The target was a DUF6855 domain-containing protein from bacteria.

Target sequence: MIQKLYTPSKRKTFHFGFSLDDEFITITTEKGYEHQYLKRALEDLYLWLWEEKQGGWVFLGSTGEENTPQPETVEAWARAKENPIGGFYGITAGRKGRFSSYIPSILEFQGFAEIENKSQNIRMRALSA

Starting binder sequence: DKVEEASEAVRAFEAKLQRLIRRFRRMSPGAREREFRRFQKEARRTLKEVLKELRGKDFRERRKEFARALMRMNSQAWQAMQQ

Backbone model:
Amino acid sequence: MIQKLYTPSKRKTFHFGFSLDDEFITITTEKGYEHQYLKRALEDLYLWLWEEKQGGWVFLGSTGEENTPQPETVEAWARAKENPIGGFYGITAGRKGRFSSYIPSILEFQGFAEIENKSQNIRMRALSA
Amino acid sequence: DKVEEASEAVRAFEAKLQRLIRRFRRMSPGAREREFRRFQKEARRTLKEVLKELRGKDFRERRKEFARALMRMNSQAWQAMQQ
Repeated sequence: MIQKLYTPSKRKTFHFGFSLDDEFITITTEKGYEHQYLKRALEDLYLWLWEEKQGGWVFLGSTGEENTPQPETVEAWARAKENPIGGFYGITAGRKGRFSSYIPSILEFQGFAEIENKSQNIRMRALSA
Repeated sequence: DKVEEASEAVRAFEAKLQRLIRRFRRMSPGAREREFRRFQKEARRTLKEVLKELRGKDFRERRKEFARALMRMNSQAWQAMQQ
């Protein structure tokens, strides 16, 4: 039930798995911190990247829940009122942010997205094949 | 009818998923991973064809429905491989 991945920056690793009820993604960091995100985020993010961003590159913009993310980033979308759930995909109190530190790597692992890390600003896009 | 062809492709893929899950019981971890990787490639290929054939506003909701189904099947295969 557990898979180890690198964060999009490649500087850290984490483990992920799906909860028994199939509703959540459980993330465990190198330091042992746990985060949970709604599992539907994988589908919702893919479809947003494909449908709304037309498969184009989107910057990640990872930041904590207490900070305002840069507009038009994955992080901003993941907590935007306009997203499919109307708010944060992260559900762990005090750790609802940093969606784009973990979820993009999972979507890439599944084969549905590509992450580019050639500059200080990391970006991703949806893949169809 | 493009929607019906896409629906048939997705249903065929679901049958493939069910066969794969049953076969996992008789496989080593290494064999499971190889078969999962093949299944994953096929899921992406099927998704590409669905998205290519169902272009435009009129198919938007059906296209999204089929894409979610394929992504969910890929997740199900991965979870079954781990068991």

The structures and binding effects described here may be plausible, but all were predicted by computation and none was measured.

The first mutant, M73A, was computed to be unfavorable relative to the starting binder, which served as the template (the best design so far). Neither methionine nor alanine at this position in the binder's third helix had a steady contact with the target, although binder Arg68 lost its salt bridge to target Glu43. Methionine may have supported the binder's own fold, but the contacts left the cause unclear.

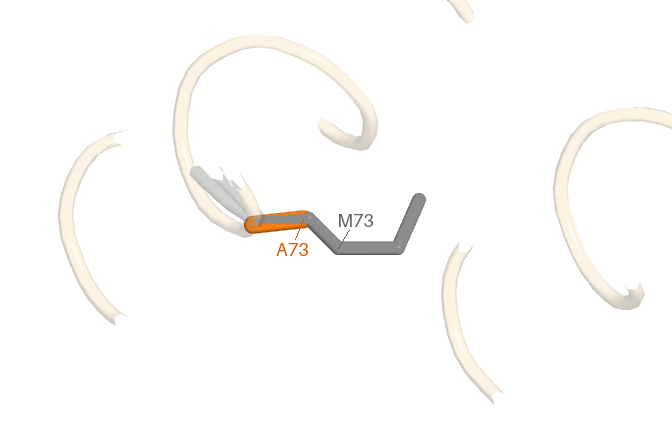
M73A, with no target residue near enough to draw; close-ups show the old side chain in gray, the new one in orange and target residues in blue. Dashes in these pictures mark polar contacts in a single prediction; the text goes by what most predictions agree on, which may be fewer bonds.

R68S, also in the third helix, was computed to be strongly unfavorable. Binder Arg68 had formed salt bridges with target Glu43 and Asp44 and lain against target Glu43 and Leu47, despite the nearby positive charge of target Arg40. Serine offered only a hydrogen bond to Glu43, and the salt bridge from binder Arg60 to target Glu52 also disappeared. A short, neutral side chain probably could not satisfy this acidic stretch of target helix.

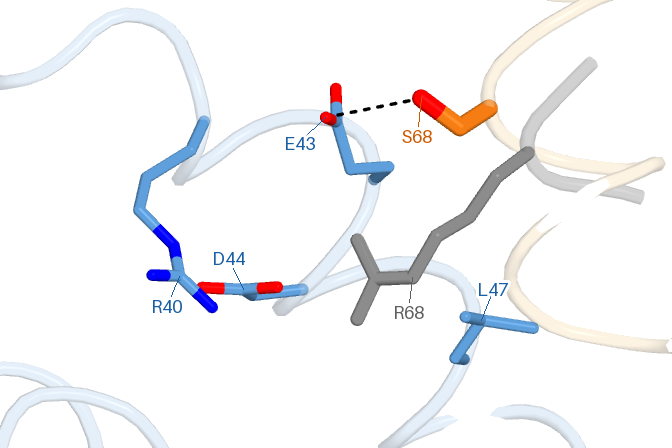
R68S with target Arg40, Glu43, Asp44 and Leu47.

In the binder's second helix, L47F was likewise computed to be very unfavorable. Binder Leu47 had rested against target Tyr46 and Phe112, whereas phenylalanine kept only Phe112. Farther away, binder Arg68 lost its salt bridge to target Asp44. Both side chains are hydrophobic, so the likely problem was shape, with a rigid ring fitting poorly beside the target's own rings.

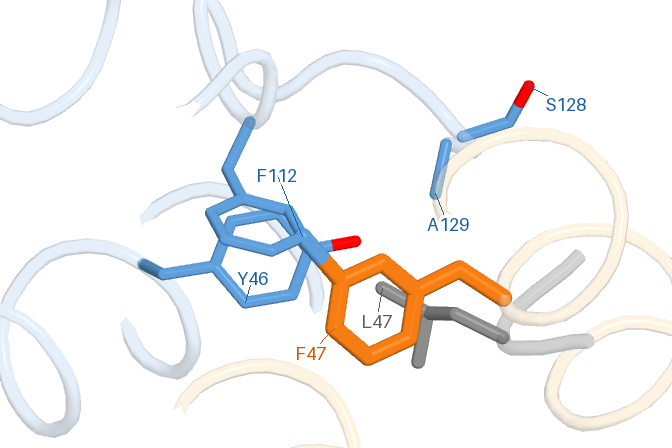
L47F beside target Tyr46, Phe112, Ser128 and Ala129.

The neighboring replacement K48R made no real difference to predicted binding, and the template kept its lysine. Both residues leaned on Ser128 and Ala129 at the target's C-terminus. Each is long and positively charged, and arginine's larger head group found no additional partner.

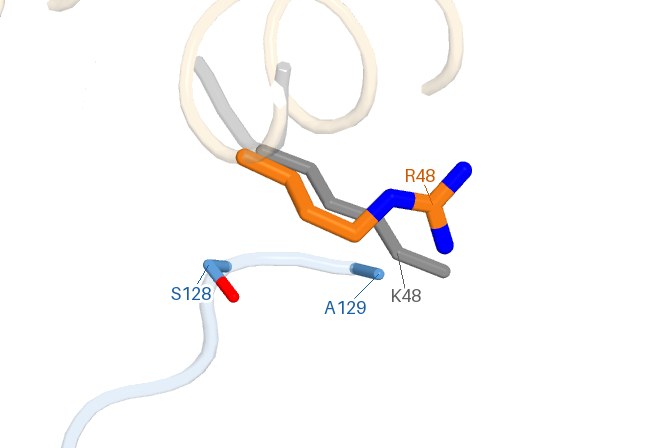
K48R next to target Ser128 and Ala129.

R44Q was computed to be favorable and became part of the template. Arg44, in the binder's second helix, had only grazed target Gly111 and Ser128. Glutamine settled against Gly111 and hydrogen-bonded to its backbone, while binder Ser75 gave up a hydrogen bond to target Gln110. Glycine leaves the main chain of a loop accessible, and the shorter, neutral amide seemed better placed to use it.

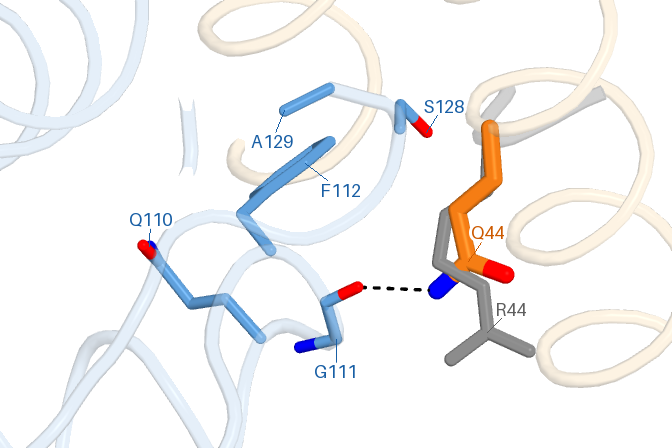
R44Q among target Gln110, Gly111, Phe112, Ser128 and Ala129.

Repeated on the new template, K48R was again computed to be neutral and was not kept. Here the binder's lysine only brushed target Ser128, while arginine lay against both Ser128 and Ala129, and binder Leu51 gained contact with target Tyr46. The extra contact brought no predicted benefit, suggesting that close packing on the target's tail counted for little at this position.

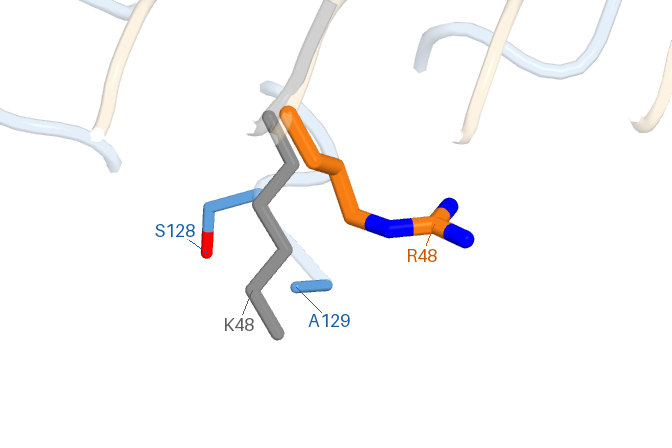
K48R on the Gln44 template, with target Ser128 and Ala129.

The Q40F mutant was computed to be highly unfavorable. Gln40, in the binder's second helix, had hydrogen-bonded to the backbone of target Gln110, at the end of a helix. With phenylalanine, the binder could not be placed reliably on the target, so its new contacts were unknown. A ring that cannot make that bond, and needs more room, was plausibly a poor match for exposed polar backbone.

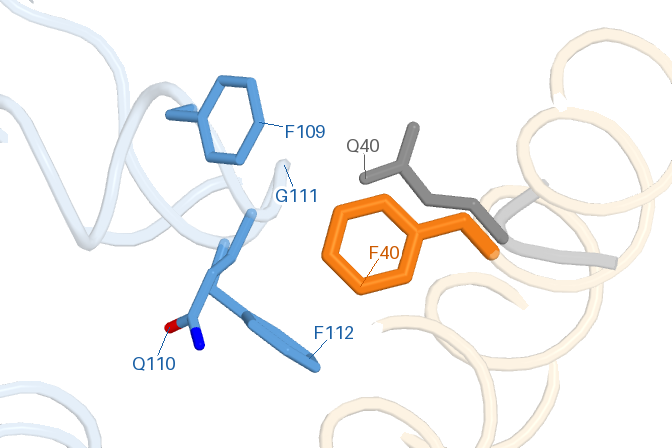
Q40F near target Phe109, Gln110, Gly111 and Phe112.

With A67V, the change was computed to be favorable, and valine joined Gln44 in the template. Ala67, in the binder's third helix, had scarcely reached target Leu47. Valine packed against both Tyr46 and Leu47 of the target, and binder Leu51 picked up contact with target Ser128. The added methyl groups probably filled spare room over this hydrophobic surface, enough to outweigh valine's weaker preference for helices.

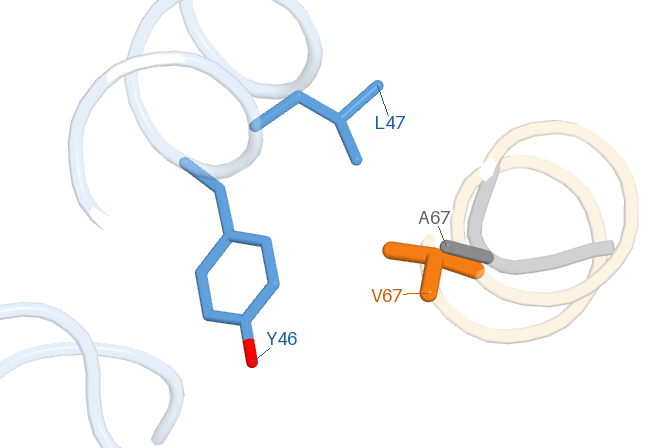
A67V facing target Tyr46 and Leu47.

S75D, farther along the third helix, was computed to be about neutral, so serine stayed. Binder Ser75 had hydrogen-bonded to target Lys39. Aspartate made this a salt bridge and touched target Phe18, but it also sat near the negative charge of target Asp22, and binder Gln79 lost its hold on Phe18. Attraction and repulsion may have roughly canceled on this patch of mixed charge.

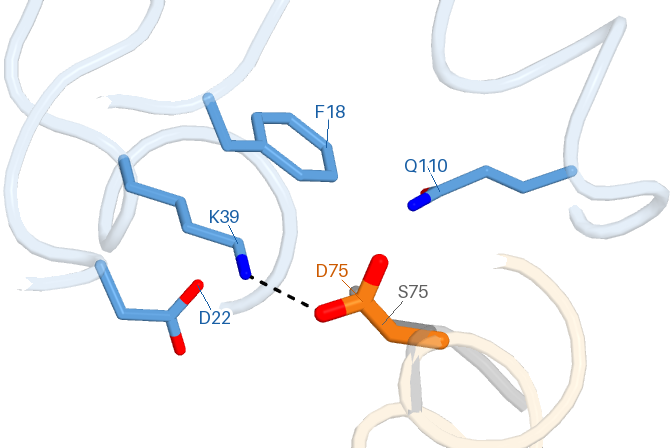
S75D with target Phe18, Asp22, Lys39 and Gln110.

Predicted binding was essentially unchanged by Q82N, which was not carried forward. Gln82, near the binder's C-terminus, had rested on target Met1, and the shorter asparagine only skimmed target Ile2. A contact between two chain ends, which are often mobile, probably contributed little.

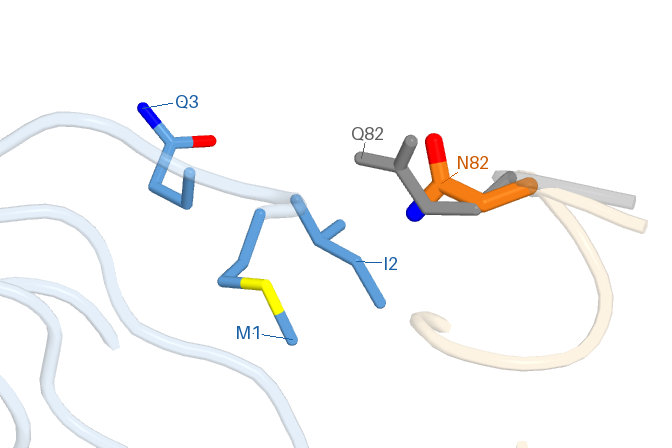
Q82N near target Met1, Ile2 and Gln3.

K64L was computed to be markedly unfavorable. Lysine and leucine at this third-helix position both packed against target Leu47 and Glu51, but in the mutant binder Lys48 and Leu51 lost their contacts with the target's tail. Lysine can lay its carbon chain on a leucine while keeping a positive charge near a glutamate. Losing that combination, or adding a branch that shifted the binder, might explain the result, though the local contacts did not.

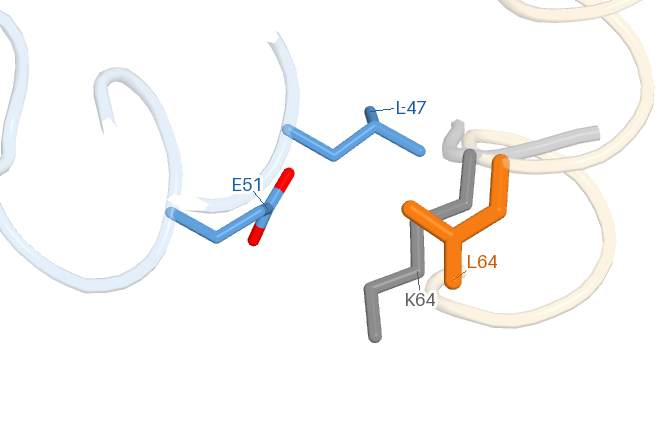
K64L against target Leu47 and Glu51.

Next door, R63K was computed to be strongly unfavorable too. Binder Arg63 had formed a salt bridge with target Glu51, while lysine held no steady contact at all. Binder Arg72 also stopped packing on target Glu43, and binder Ser75 lost its hydrogen bond to target Lys39. Since the charge was preserved, arginine's longer reach and broad guanidinium group were probably what secured the glutamate.

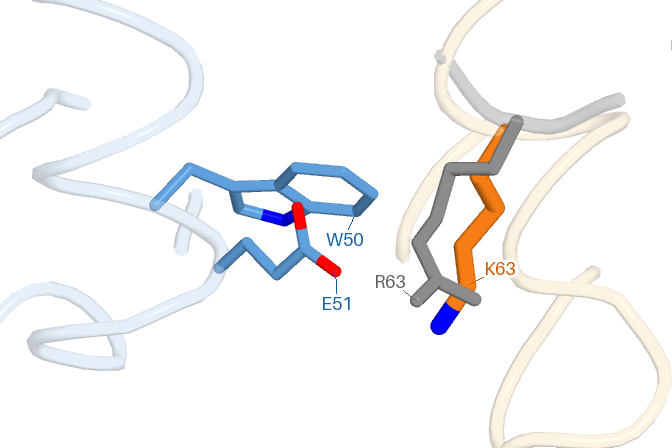
R63K beside target Trp50 and Glu51.

L47R was computed to have little net effect, and the template retained leucine. Arginine preserved the binder's packing on target Tyr46 and Phe112, adding hydrogen bonds to Tyr46 and to the backbone of target Gly111, Leu127 and Ser128. However, binder Gln44 lost its contacts with Gly111, and binder Gln40 lost its bond to the backbone of target Phe109. The new bonds apparently just offset the old ones. Unlike phenylalanine, arginine may have been flexible enough to stay against both aromatic rings.

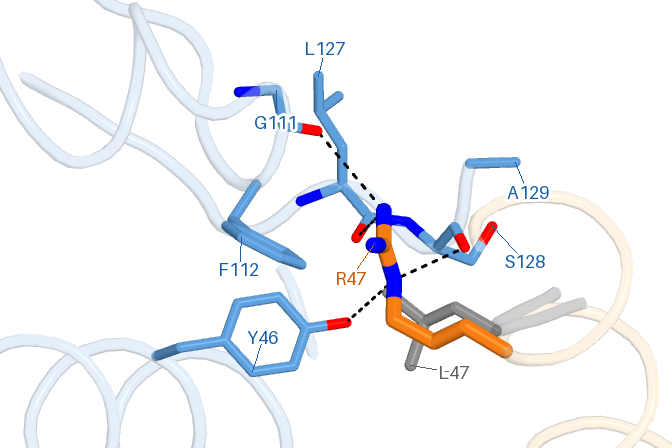
L47R among target Tyr46, Gly111, Phe112, Leu127, Ser128 and Ala129.

In the third helix, R72F was computed to be very unfavorable. Binder Arg72 had both packed against target Glu43 and formed a salt bridge with it, whereas phenylalanine hardly touched target Asp22 and Glu43. Binder Arg68 lost its own bridge to Glu43, and binder Asn74 lost a hydrogen bond to the backbone of target Gln110. An uncharged ring presumably had little to offer these acidic residues.

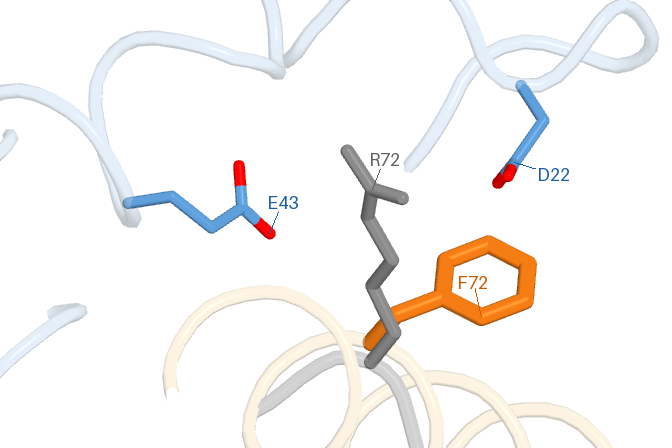
R72F near target Asp22 and Glu43.

The W78A replacement was computed to be unfavorable. Trp78, toward the end of the binder's third helix, had covered target Gln3, Phe16 and Phe18 on the strands, along with Phe109 on a helix. Alanine made no lasting contact. Binder Phe36 gained contact with Phe109, but this apparently could not make up for removing a broad indole ring from a largely aromatic patch.

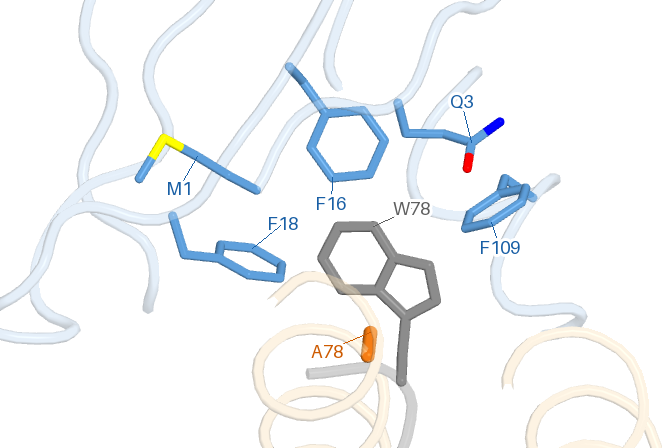
W78A with target Met1, Gln3, Phe16, Phe18 and Phe109.

For Q79G, the computed effect was negligible, and glutamine was kept. Binder Gln79 had lain on target Phe18 and hydrogen-bonded to target Asp22, while glycine merely brushed target Met1. Binder Ser75 took up contact with Phe18 and switched its hydrogen bond from target Lys39 to Gln110, which may have compensated. Binder Arg68 and Asn74 also lost their bonds to target Glu43 and Gln110, respectively, so not every lost polar contact carried a predicted cost.

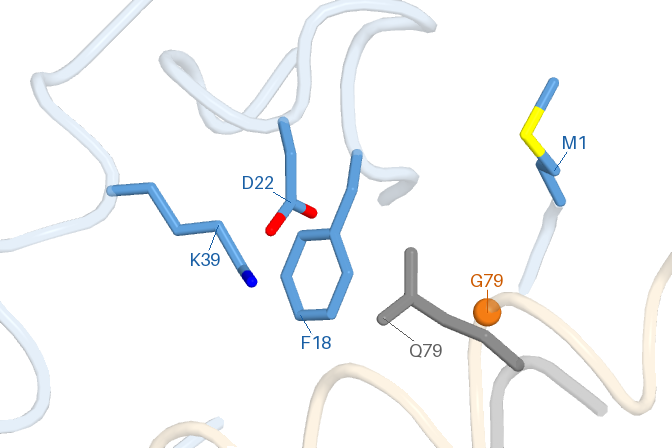
Q79G near target Met1, Phe18, Asp22 and Lys39.

R72Y was computed to be unfavorable, though less so than phenylalanine at the same position. Tyrosine likewise made only glancing contact with target Asp22 and Glu43, and the salt bridges from binder Arg72 and Arg68 to Glu43 were again gone. Its hydroxyl may have suited the polar surroundings somewhat better, but both results pointed to a need for positive charge here.

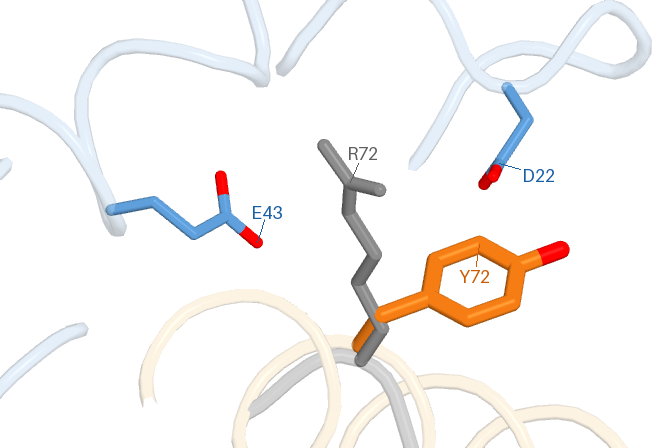
R72Y alongside target Asp22 and Glu43.

The N74S mutant was computed to be sharply unfavorable. Asn74, in the binder's third helix, had hydrogen-bonded to the backbone of target Gln110 and packed against target Phe112. Serine kept only the packing, probably being too short for the bond. Binder Arg68 also lost its contacts with target Asp44 and Leu47, despite small gains elsewhere. Because the same backbone bond had vanished without a predicted penalty in Q79G, this wider rearrangement may have mattered as well.

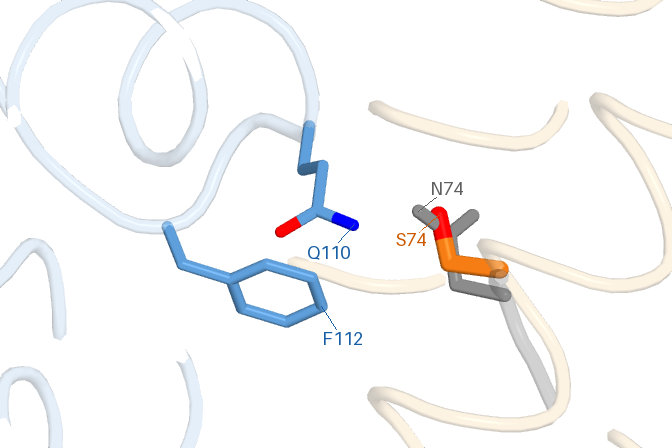
N74S with target Gln110 and Phe112.

In the second helix, L51F was computed to be strongly unfavorable. Binder Leu51 had fitted against target Trp50 and Ser128, and phenylalanine retained only Trp50. Binder Gln44 stopped packing on target Gly111, and binder Lys48 came away from Ser128. The larger ring may have nudged this helix off the target's loops.

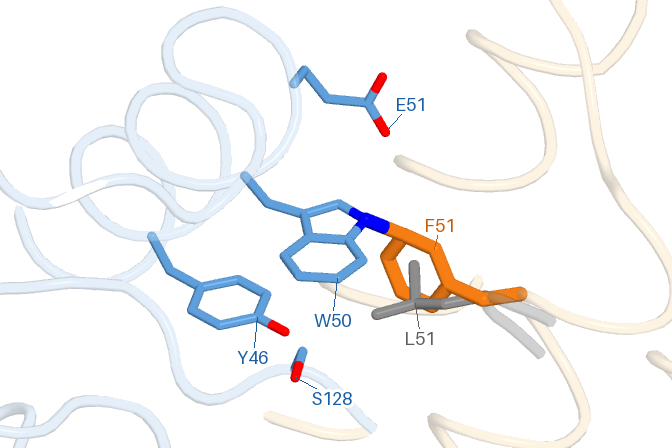
L51F among target Tyr46, Trp50, Glu51 and Ser128.

The best design overall carried R44Q and A67V. It was computed to be favorable relative to the starting binder, and its interface was predicted with confidence.

Final binder sequence: DKVEEASEAVRAFEAKLQRLIRRFRRMSPGAREREFRRFQKEAQRTLKEVLKELRGKDFRERRKEFVRALMRMNSQAWQAMQQ

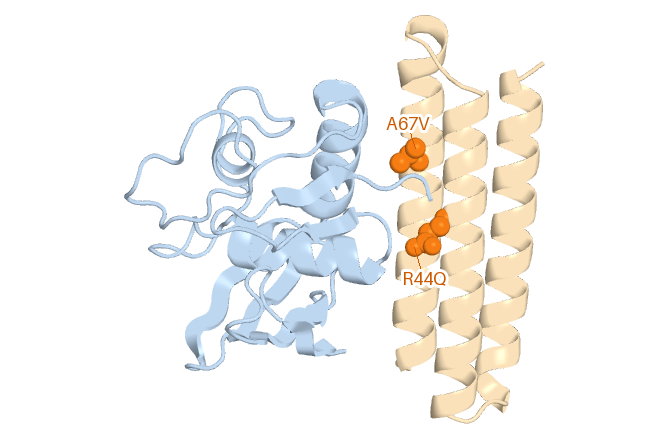
The final complex, with the target in pale blue, the binder in pale orange and the side chains that differ from the start as orange spheres.

For this target, the predictions favored a binder with a snug aliphatic center over target Tyr46, Leu47, Trp50 and Phe112. That meant leucines at binder positions 47 and 51, though flexible arginine was tolerated at 47, and valine rather than alanine at 67. Binder Met71 also lay on this surface but was never replaced. The separate patch of target Phe16, Phe18 and Phe109 favored a large ring, supplied by binder Trp78.

Along the target's acidic helix, the predictions favored long, positive side chains: binder Arg68 and Arg72 at target Glu43, with Arg68 also reaching Asp44, and binder Arg63 and Lys64 at target Glu51. The exposed backbone from target Phe109 to Gly111 was best served by the neutral amides of binder Gln40, Gln44 and Asn74. Binder positions 48, 75, 79 and 82 tolerated the replacements tried, without a predicted gain.

The predictions argued against phenylalanine at binder positions 40, 47 and 51, aromatic rings at 72, removing the charge at 64 or 68, and shortening the side chains at 63, 74 or 78. They also favored keeping binder Met73, even though it had no steady contact with the target.